A helical methionine, flanked by a glutamate and a histidine, lies at the heart of the site this antibody Fv addresses on chorismate mutase from Rufibacter. All structures here are models, and every verdict rests on prediction, with no affinity measured.

Target sequence: MKPRFFLPILFLLFSKSLCFSQSPQTPDTRSETIAREMLNKLELSEMHYIKIKAILDARITKSNEVIKQYSDDPLLLKEVIAQLQNECDKAIIAVLPKKAASKYYKHNFDLSSLNFISSK

Starting Fv: VH: QVQLQQSGPEDVKPGASVKISCKASGYSITDSNYGWNWVKQSPGKGLEWLAHIDVDGFTYYNPSLKSRATLTVDKSSSTVYLELRSLTSEDSSVYYCARDYEDYDPYYFDYWGQGTTVTVSS VL: DIVMTQTPSSLPVSLGDQASISCRSSQSLLFSNGNTYLEWYLQKPGQSPKLLIYKVSNRFSGVPDRFSGSGSGTDFTLKISRVEAEDLGIYYCFQTSQSPYTFGAGTKLELK

Predicted starting complex, target first:
Amino acid sequence: MKPRFFLPILFLLFSKSLCFSQSPQTPDTRSETIAREMLNKLELSEMHYIKIKAILDARITKSNEVIKQYSDDPLLLKEVIAQLQNECDKAIIAVLPKKAASKYYKHNFDLSSLNFISSK
Amino acid sequence: QVQLQQSGPEDVKPGASVKISCKASGYSITDSNYGWNWVKQSPGKGLEWLAHIDVDGFTYYNPSLKSRATLTVDKSSSTVYLELRSLTSEDSSVYYCARDYEDYDPYYFDYWGQGTTVTVSS
Amino acid sequence: DIVMTQTPSSLPVSLGDQASISCRSSQSLLFSNGNTYLEWYLQKPGQSPKLLIYKVSNRFSGVPDRFSGSGSGTDFTLKISRVEAEDLGIYYCFQTSQSPYTFGAGTKLELK
């Protein structure tokens, strides 16, 4: 049952057209905080901040769904979250200027707070 | 020899829609960090930034459009489109596409199309 | 929205004059990364705008050194040390520090 939907989740997670229509309510500040850190450390413009924040908002939405869907299978949940993390990093790198993209992993950005449903 | 070639003039009625094209040539859009922007120029009102799109289809709109606009990109034809819906006489303007260059930090418009005149009249 | 105010709206000059165009923003354009995203464009009659200056003071490739930009925070100036006929047209300042990105209303540089 759960493994049957694993592949479609991956292909849909980072579609730009899907991400923007489904985020009308966001009291969650994690995407803003992380995007500001990336903007400052990579010395990015506001348009790059906008793109990165949108990617992180989509990641938060998908992480919440995945956590609820796989809450009774901790091993599979860990694997799906790791895949979400990898695809999120790739999506961010894809919107970065070349110089910033080459430095992305050197900064070792901590996105682990996104592995949990927002609470605080 | 970067060139942005826009579609020709449009004469439409209030309430109609228009779709303007902007074809890029003289560079590869698939191998670069370029984006596109649309800028409106009204008689006597100057310039207004409307929206941004990148090669992957990421869009960001000026709220002044009130959700009446859709930007799309066709990679195979190197063409960006602006669709404007529910037109009023206030939409009568020249519409420019402009390329942004996103190498590291600068965000400026280095090449502009020739402009597309849209006239909304009853 | 950040309002960009240009003065003067029209600047009559003789060729060879020095010209100075002011742009003021309703909020600081200093961005959190330490940059200030203020640009100047020239639109000649019947043409599309062309980039002159980016990030306050950097001349775009091919722009003559008689053009210089300066300023910080909310106050910015474009100077032309010796006006030539090809410099006539409408000058716009533009900010990309905060969306929606906004232009000034323009300053028309014209012959007396």

Residues are numbered sequentially along each chain, not by an antibody scheme. Binder residues are labelled VH or VL, and unlabelled residues belong to the target.

That methionine, Met47, is initially surrounded by VH His52, VH Tyr60, VH Tyr107 and VL Tyr101. Its neighbor Glu46 accepts hydrogen bonds from VL Ser99 and VL Tyr101, while Lys51 forms a salt bridge with VH Asp54. Each variant is compared with the parent sequence, meaning the best design up to that point.

Combining VH Asp54Tyr, VH Phe58Tyr and VH Tyr60Phe in CDR-H2 is predicted to be strongly deleterious. In the parent, VH Asp54 pairs with Lys51, VH Phe58 rests against Ile50, Lys51 and Ala54, and VH Tyr60 covers Met47 and Ile50. The variant cannot be placed reliably on the target, so its contacts are unknown. Losing the charge that complements Lys51 could contribute, but any of these mutations may be responsible. None is kept.

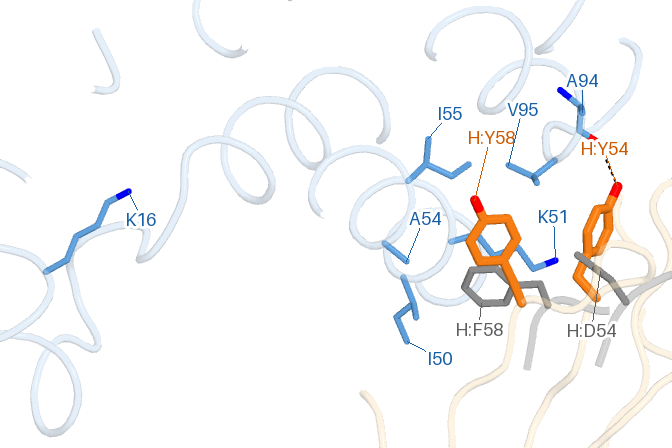
VH Phe58Tyr and VH Asp54Tyr near Ile50, Lys51 and Ala54, with old side chains in gray, new ones in orange and target residues in blue. The close-ups each come from a single predicted structure, whose polar contacts are dashed; the description keeps to bonds found in a majority of the models.

With VH Asp56Trp, predicted binding is stronger. The aspartate only grazes Ala94, whereas the tryptophan packs against Leu10, Phe14 and Ala94 and hydrogen-bonds to the Ala94 backbone. An indole plausibly suits this patch because it offers a broad nonpolar face along with a hydrogen-bond donor. Some contacts disappear elsewhere, including the bond from VL Ser32 to Asn40, while VH Asn33 gains one to the Ala94 backbone. This variant becomes the parent sequence.

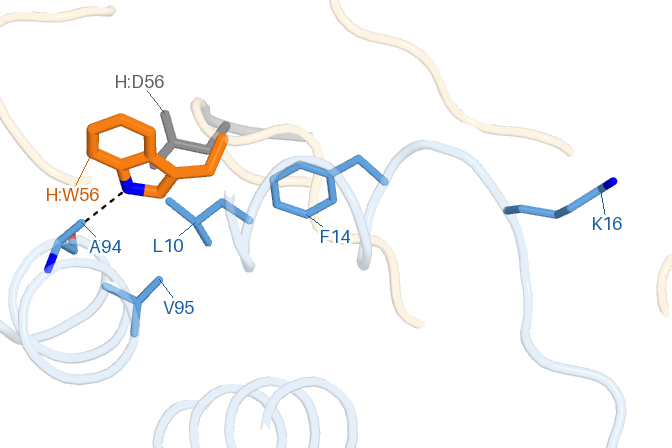
VH Asp56Trp with Leu10, Phe14 and Ala94.

The pair VH His52Asp and VL Asn33Arg makes predicted binding much weaker. VH His52 had packed on Met47 and hydrogen-bonded to Lys51, while VL Asn33 lay against Glu43 and bonded to the Leu44 backbone. The new charges look complementary to Lys51 and Glu43 on paper, yet no dependable model of the complex emerges to show what either does. The parent stays unchanged.

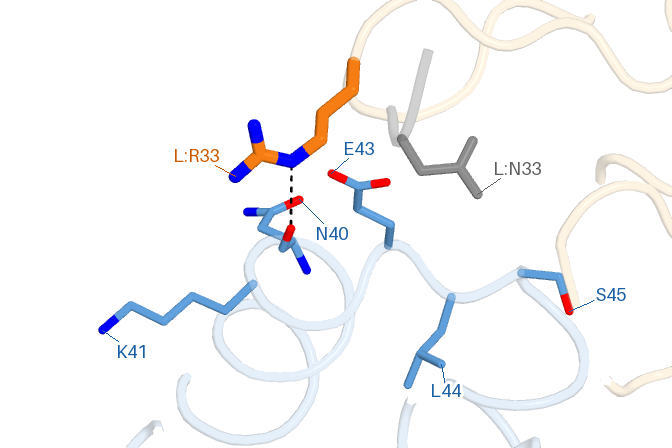
VL Asn33Arg with Asn40, Glu43 and Leu44.

On its own, VH Phe58Tyr is predicted to be highly deleterious. The ring leaves Ile50, Lys51 and Ala54 for Ile55 and Val95, and nearby VH Trp56 loses Leu10. A new salt bridge between VH Asp103 and Lys98 does not rescue the variant. The added hydroxyl probably fits poorly in this largely nonpolar spot and displaces the ring, which may also have contributed to the earlier CDR-H2 result. Phenylalanine is retained.

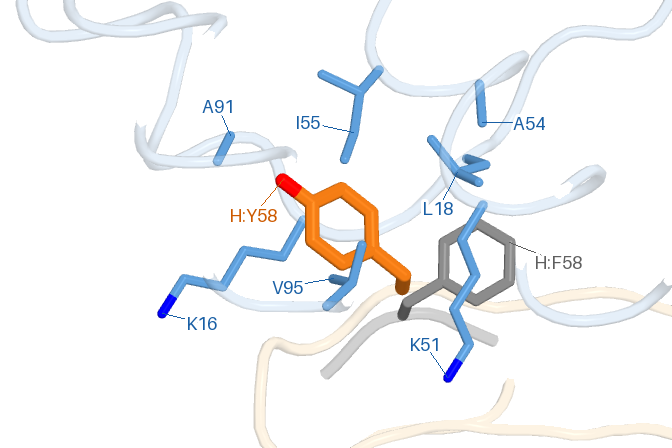
VH Phe58Tyr with Lys51, Ala54, Ile55 and Val95.

Together, VH Asp105Pro and VL Asn33Met are predicted to be beneficial. The aspartate brushes Glu43 and Ser45, and the proline brushes only Glu43, so the apparent advantage is removing a negative charge beside a glutamate. The methionine gives up the bond to the Leu44 backbone but lies along Asn40, Lys41, Leu42 and Glu43, as a long, flexible side chain can. VL Asn35 also gains a hydrogen bond to Glu43. Either mutation could account for the improvement, and both enter the parent sequence.

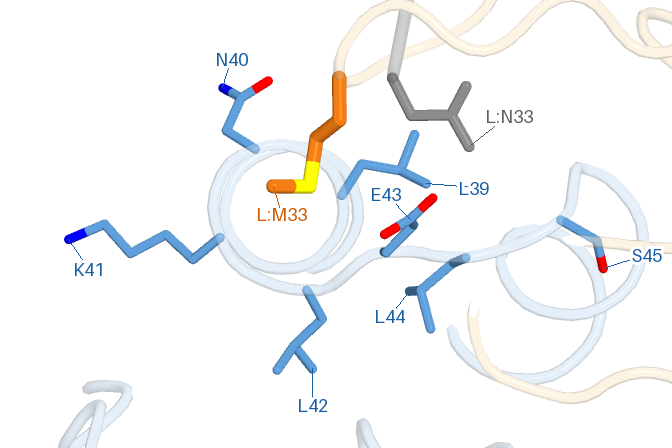
VL Asn33Met with Asn40, Lys41, Leu42 and Glu43.

Predicted binding is far weaker after VL Phe31His. The phenylalanine spans Leu39, Ser45 and Glu46, while the histidine keeps the packing on Leu39 and hydrogen-bonds to Glu46. The Fv shifts on the target, with VH Tyr107 losing Met47 and VL Met33 losing Lys41 and Leu42. The larger nonpolar ring seems to seat the antibody in a way the new hydrogen bond cannot, and the mutation is dropped.

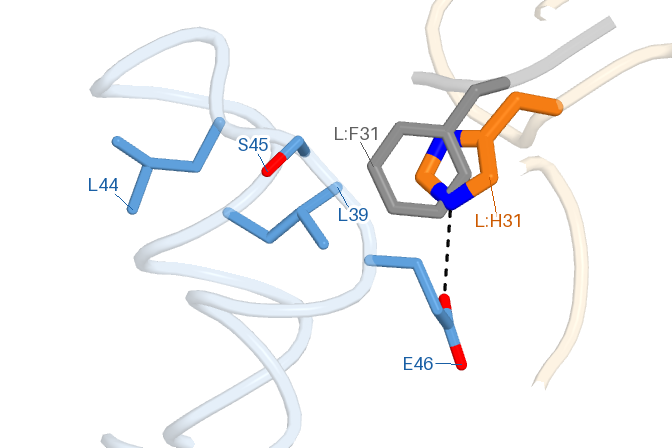
VL Phe31His with Leu39, Ser45 and Glu46.

A variant carrying VH Tyr60Val, VH Tyr104Ser and VL Tyr101Phe has stronger predicted binding. The valine still reaches Met47 and Ile50, so this contact does not require a ring. VH Tyr104 had bonded to Glu43 and packed on Glu43 and Lys99, whereas the serine hydrogen-bonds to Lys99 through its own backbone. The phenylalanine gives up the tyrosine's bonds to Glu46 and the Met47 backbone but packs on both residues.

Elsewhere, VH Ser32 gains a bond to the Leu96 backbone, and VH Asn33 and VH Glu102 meet Pro97, although VH Phe58 loses Ile50. Smaller side chains may let VH settle closer to this target loop. The mutations cannot be credited individually, and all are carried forward.

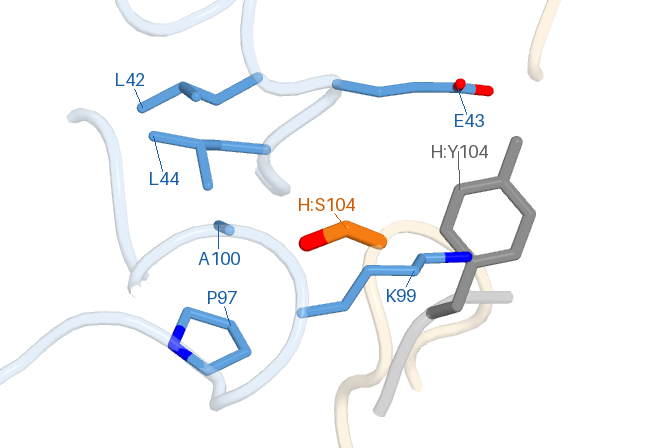
VH Tyr104Ser with Glu43, Pro97 and Lys99.

Introducing VH Asp103Leu with VL Ser32His is predicted to be deleterious. VH Asp103 bonds to Lys99 through its own backbone, but the leucine scarcely reaches that residue. The histidine preserves the serine's contact with Leu39 and bond to Asn40, and adds packing on Asn40. Farther away, VH Asn33 loses Pro97 and VH Trp56 loses its packing on Ala94. A looser hold by VH may explain the decline, though which mutation causes it is unclear. Neither is adopted.

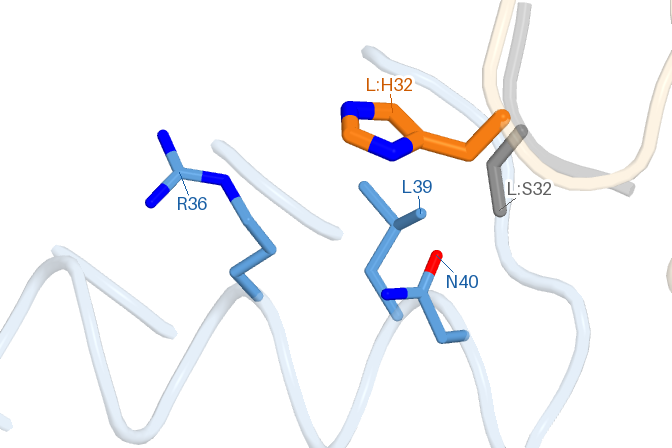
VL Ser32His with Arg36, Leu39 and Asn40.

For VH His52Asn, VL Ser32Asn and VL Ser99Arg combined, predicted binding is much weaker. VH Asn52 keeps Met47 but loses the histidine's packing and hydrogen bond with Lys51. VL Asn32 exchanges the bond to Asn40 for bonds to the Leu39 and Leu44 backbones. VL Arg99 lies against Ile50, without the serine's backbone bond to Glu46 or a salt bridge to replace it. The losses at Lys51 and Glu46 plausibly outweigh the new contacts, and the parent stands.

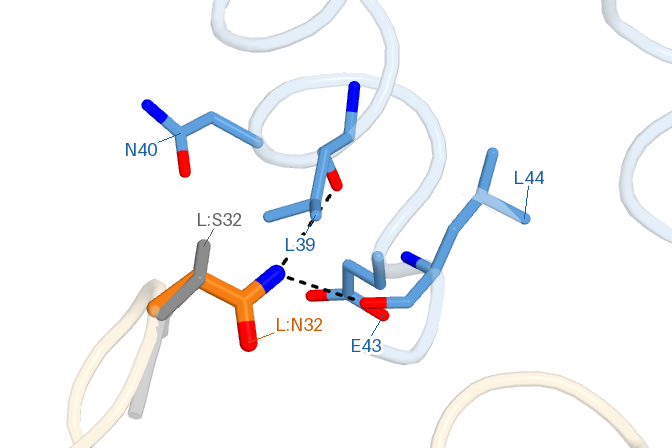
VL Ser32Asn with Leu39, Asn40 and Leu44.

In CDR-H1, VH Ser32Gly plus VH Asn33Gln weakens predicted binding. The serine bonds to the Leu96 backbone, while the asparagine packs on Pro97 and Lys98 and bonds to the Lys98 backbone. Glycine makes no lasting contact, and the longer glutamine only skims Lys98. Short polar side chains appear well matched to this exposed stretch of backbone, so both original residues stay.

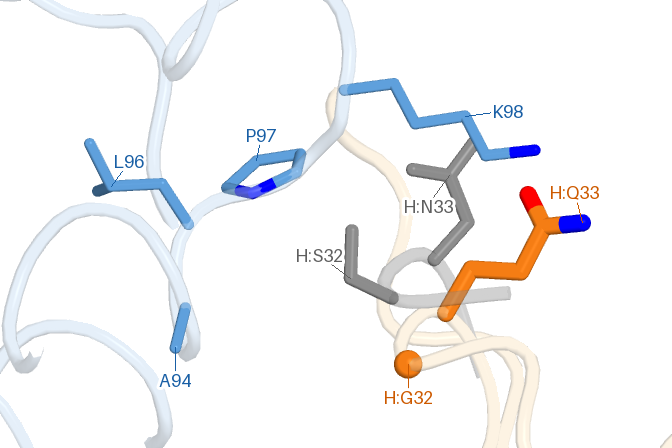
VH Ser32Gly and VH Asn33Gln with Leu96, Pro97 and Lys98.

The mutation VH Gly57Lys is predicted to be neutral. The glycine is at the fringe of Phe14, and the lysine finds no stable partner, presumably facing solvent. Neighboring VH Trp56 picks up Val95 without an evident benefit. The parent keeps its glycine.

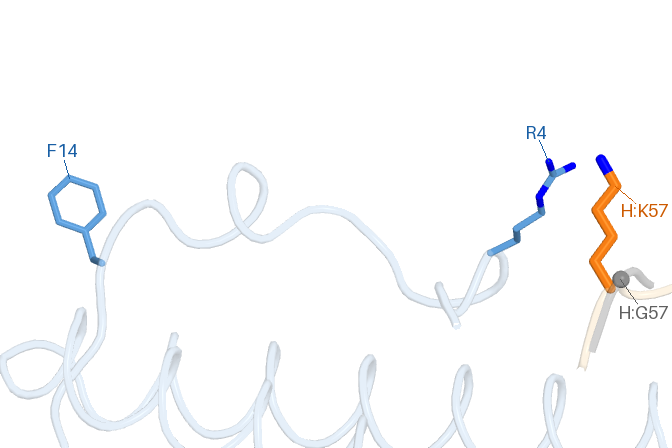
VH Gly57Lys with Arg4 and Phe14.

Pairing VL Ser99Val with VL Phe101Glu in CDR-L3 is predicted to be severely deleterious. The valine packs on Glu46 and Ile50 but lacks the backbone bond to Glu46. The glutamate abandons the phenylalanine's packing on Glu46 and hardly meets Met47, and VH His52 and VH Glu102 also lose contacts. Placing a carboxylate near an acidic residue and a nonpolar one is a likely cost, although the valine may share the blame. Both are discarded.

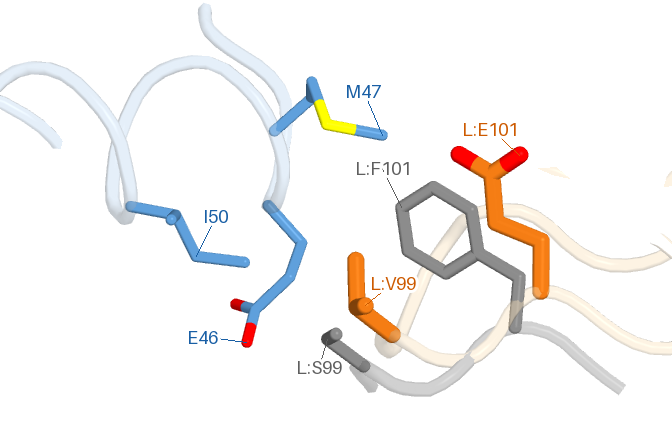
VL Ser99Val and VL Phe101Glu with Glu46, Met47 and Ile50.

Predicted binding is essentially unchanged by VH Asp103Tyr. The backbone bond to Lys99 gives way to packing against that lysine, and VH Asn33 loses Pro97. The exchange appears roughly even, suggesting that a negative charge is not essential here. With no clear gain, the aspartate remains.

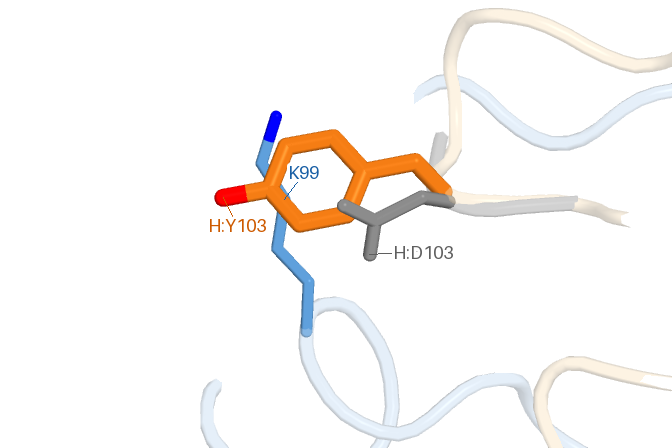
VH Asp103Tyr with Lys99.

Substituting VL Phe101Leu is predicted to be deleterious. Leucine still packs on Met47 but no longer on Glu46. VL Ser32 also loses Leu39 and Asn40, despite some new VH contacts with Lys51, Lys99 and Leu42. Hydrophobicity alone seems insufficient, since the aromatic residues seen here engage both Glu46 and Met47, while leucine and glutamate do not. The phenylalanine stays.

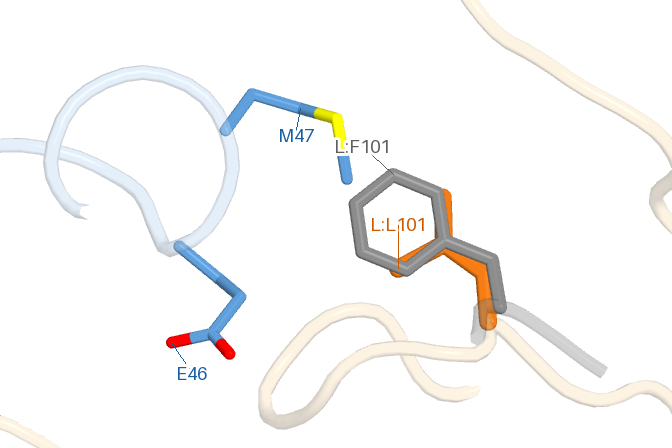
VL Phe101Leu with Glu46 and Met47.

The best design overall carries VH Asp56Trp, VH Tyr60Val, VH Tyr104Ser, VH Asp105Pro, VL Asn33Met and VL Tyr101Phe. Its interface is modelled with confidence, and its predicted binding is far stronger than that of the starting Fv.

Final Fv: VH: QVQLQQSGPEDVKPGASVKISCKASGYSITDSNYGWNWVKQSPGKGLEWLAHIDVWGFTVYNPSLKSRATLTVDKSSSTVYLELRSLTSEDSSVYYCARDYEDSPPYYFDYWGQGTTVTVSS VL: DIVMTQTPSSLPVSLGDQASISCRSSQSLLFSMGNTYLEWYLQKPGQSPKLLIYKVSNRFSGVPDRFSGSGSGTDFTLKISRVEAEDLGIYYCFQTSQSPFTFGAGTKLELK

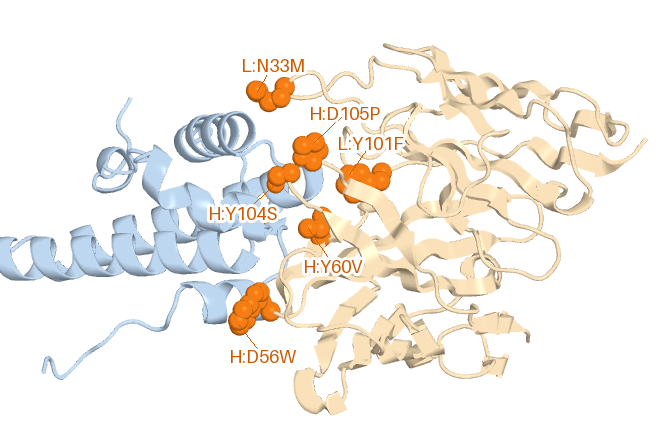
The final complex, with the target in pale blue, the Fv in pale orange and the side chains that differ from the start as orange spheres.

Against this target, the predictions favor well-fitted aromatic rings at several anchor points. Single mutations support tryptophan at VH 56 against Phe14 and Ala94, and phenylalanine at VH 58 against Lys51 and Ala54, at VL 31 against Leu39, Ser45 and Glu46, and at VL 101 against Glu46 and Met47. Even conservative replacements of these phenylalanines, by tyrosine, histidine and leucine respectively, weaken predicted binding.

The remaining preferences are less certain because they come from combined mutations. The predictions favor keeping VH His52 and VH Asp54 at Lys51, VL Ser99 at Glu46, and short polar side chains at VH 32 and VH 33 along the backbone from Leu96 to Lys98. They accommodate valine at VH 60 and serine at VH 104, along with uncharged residues near Glu43, namely proline at VH 105 and methionine at VL 33. Lysine at VH 57 and tyrosine at VH 103 are tolerated without a predicted gain. The changes to avoid are those that put an acid beside Glu46 and Met47, strip Lys51 of its partners, or trade an anchoring ring's packing for a polar contact.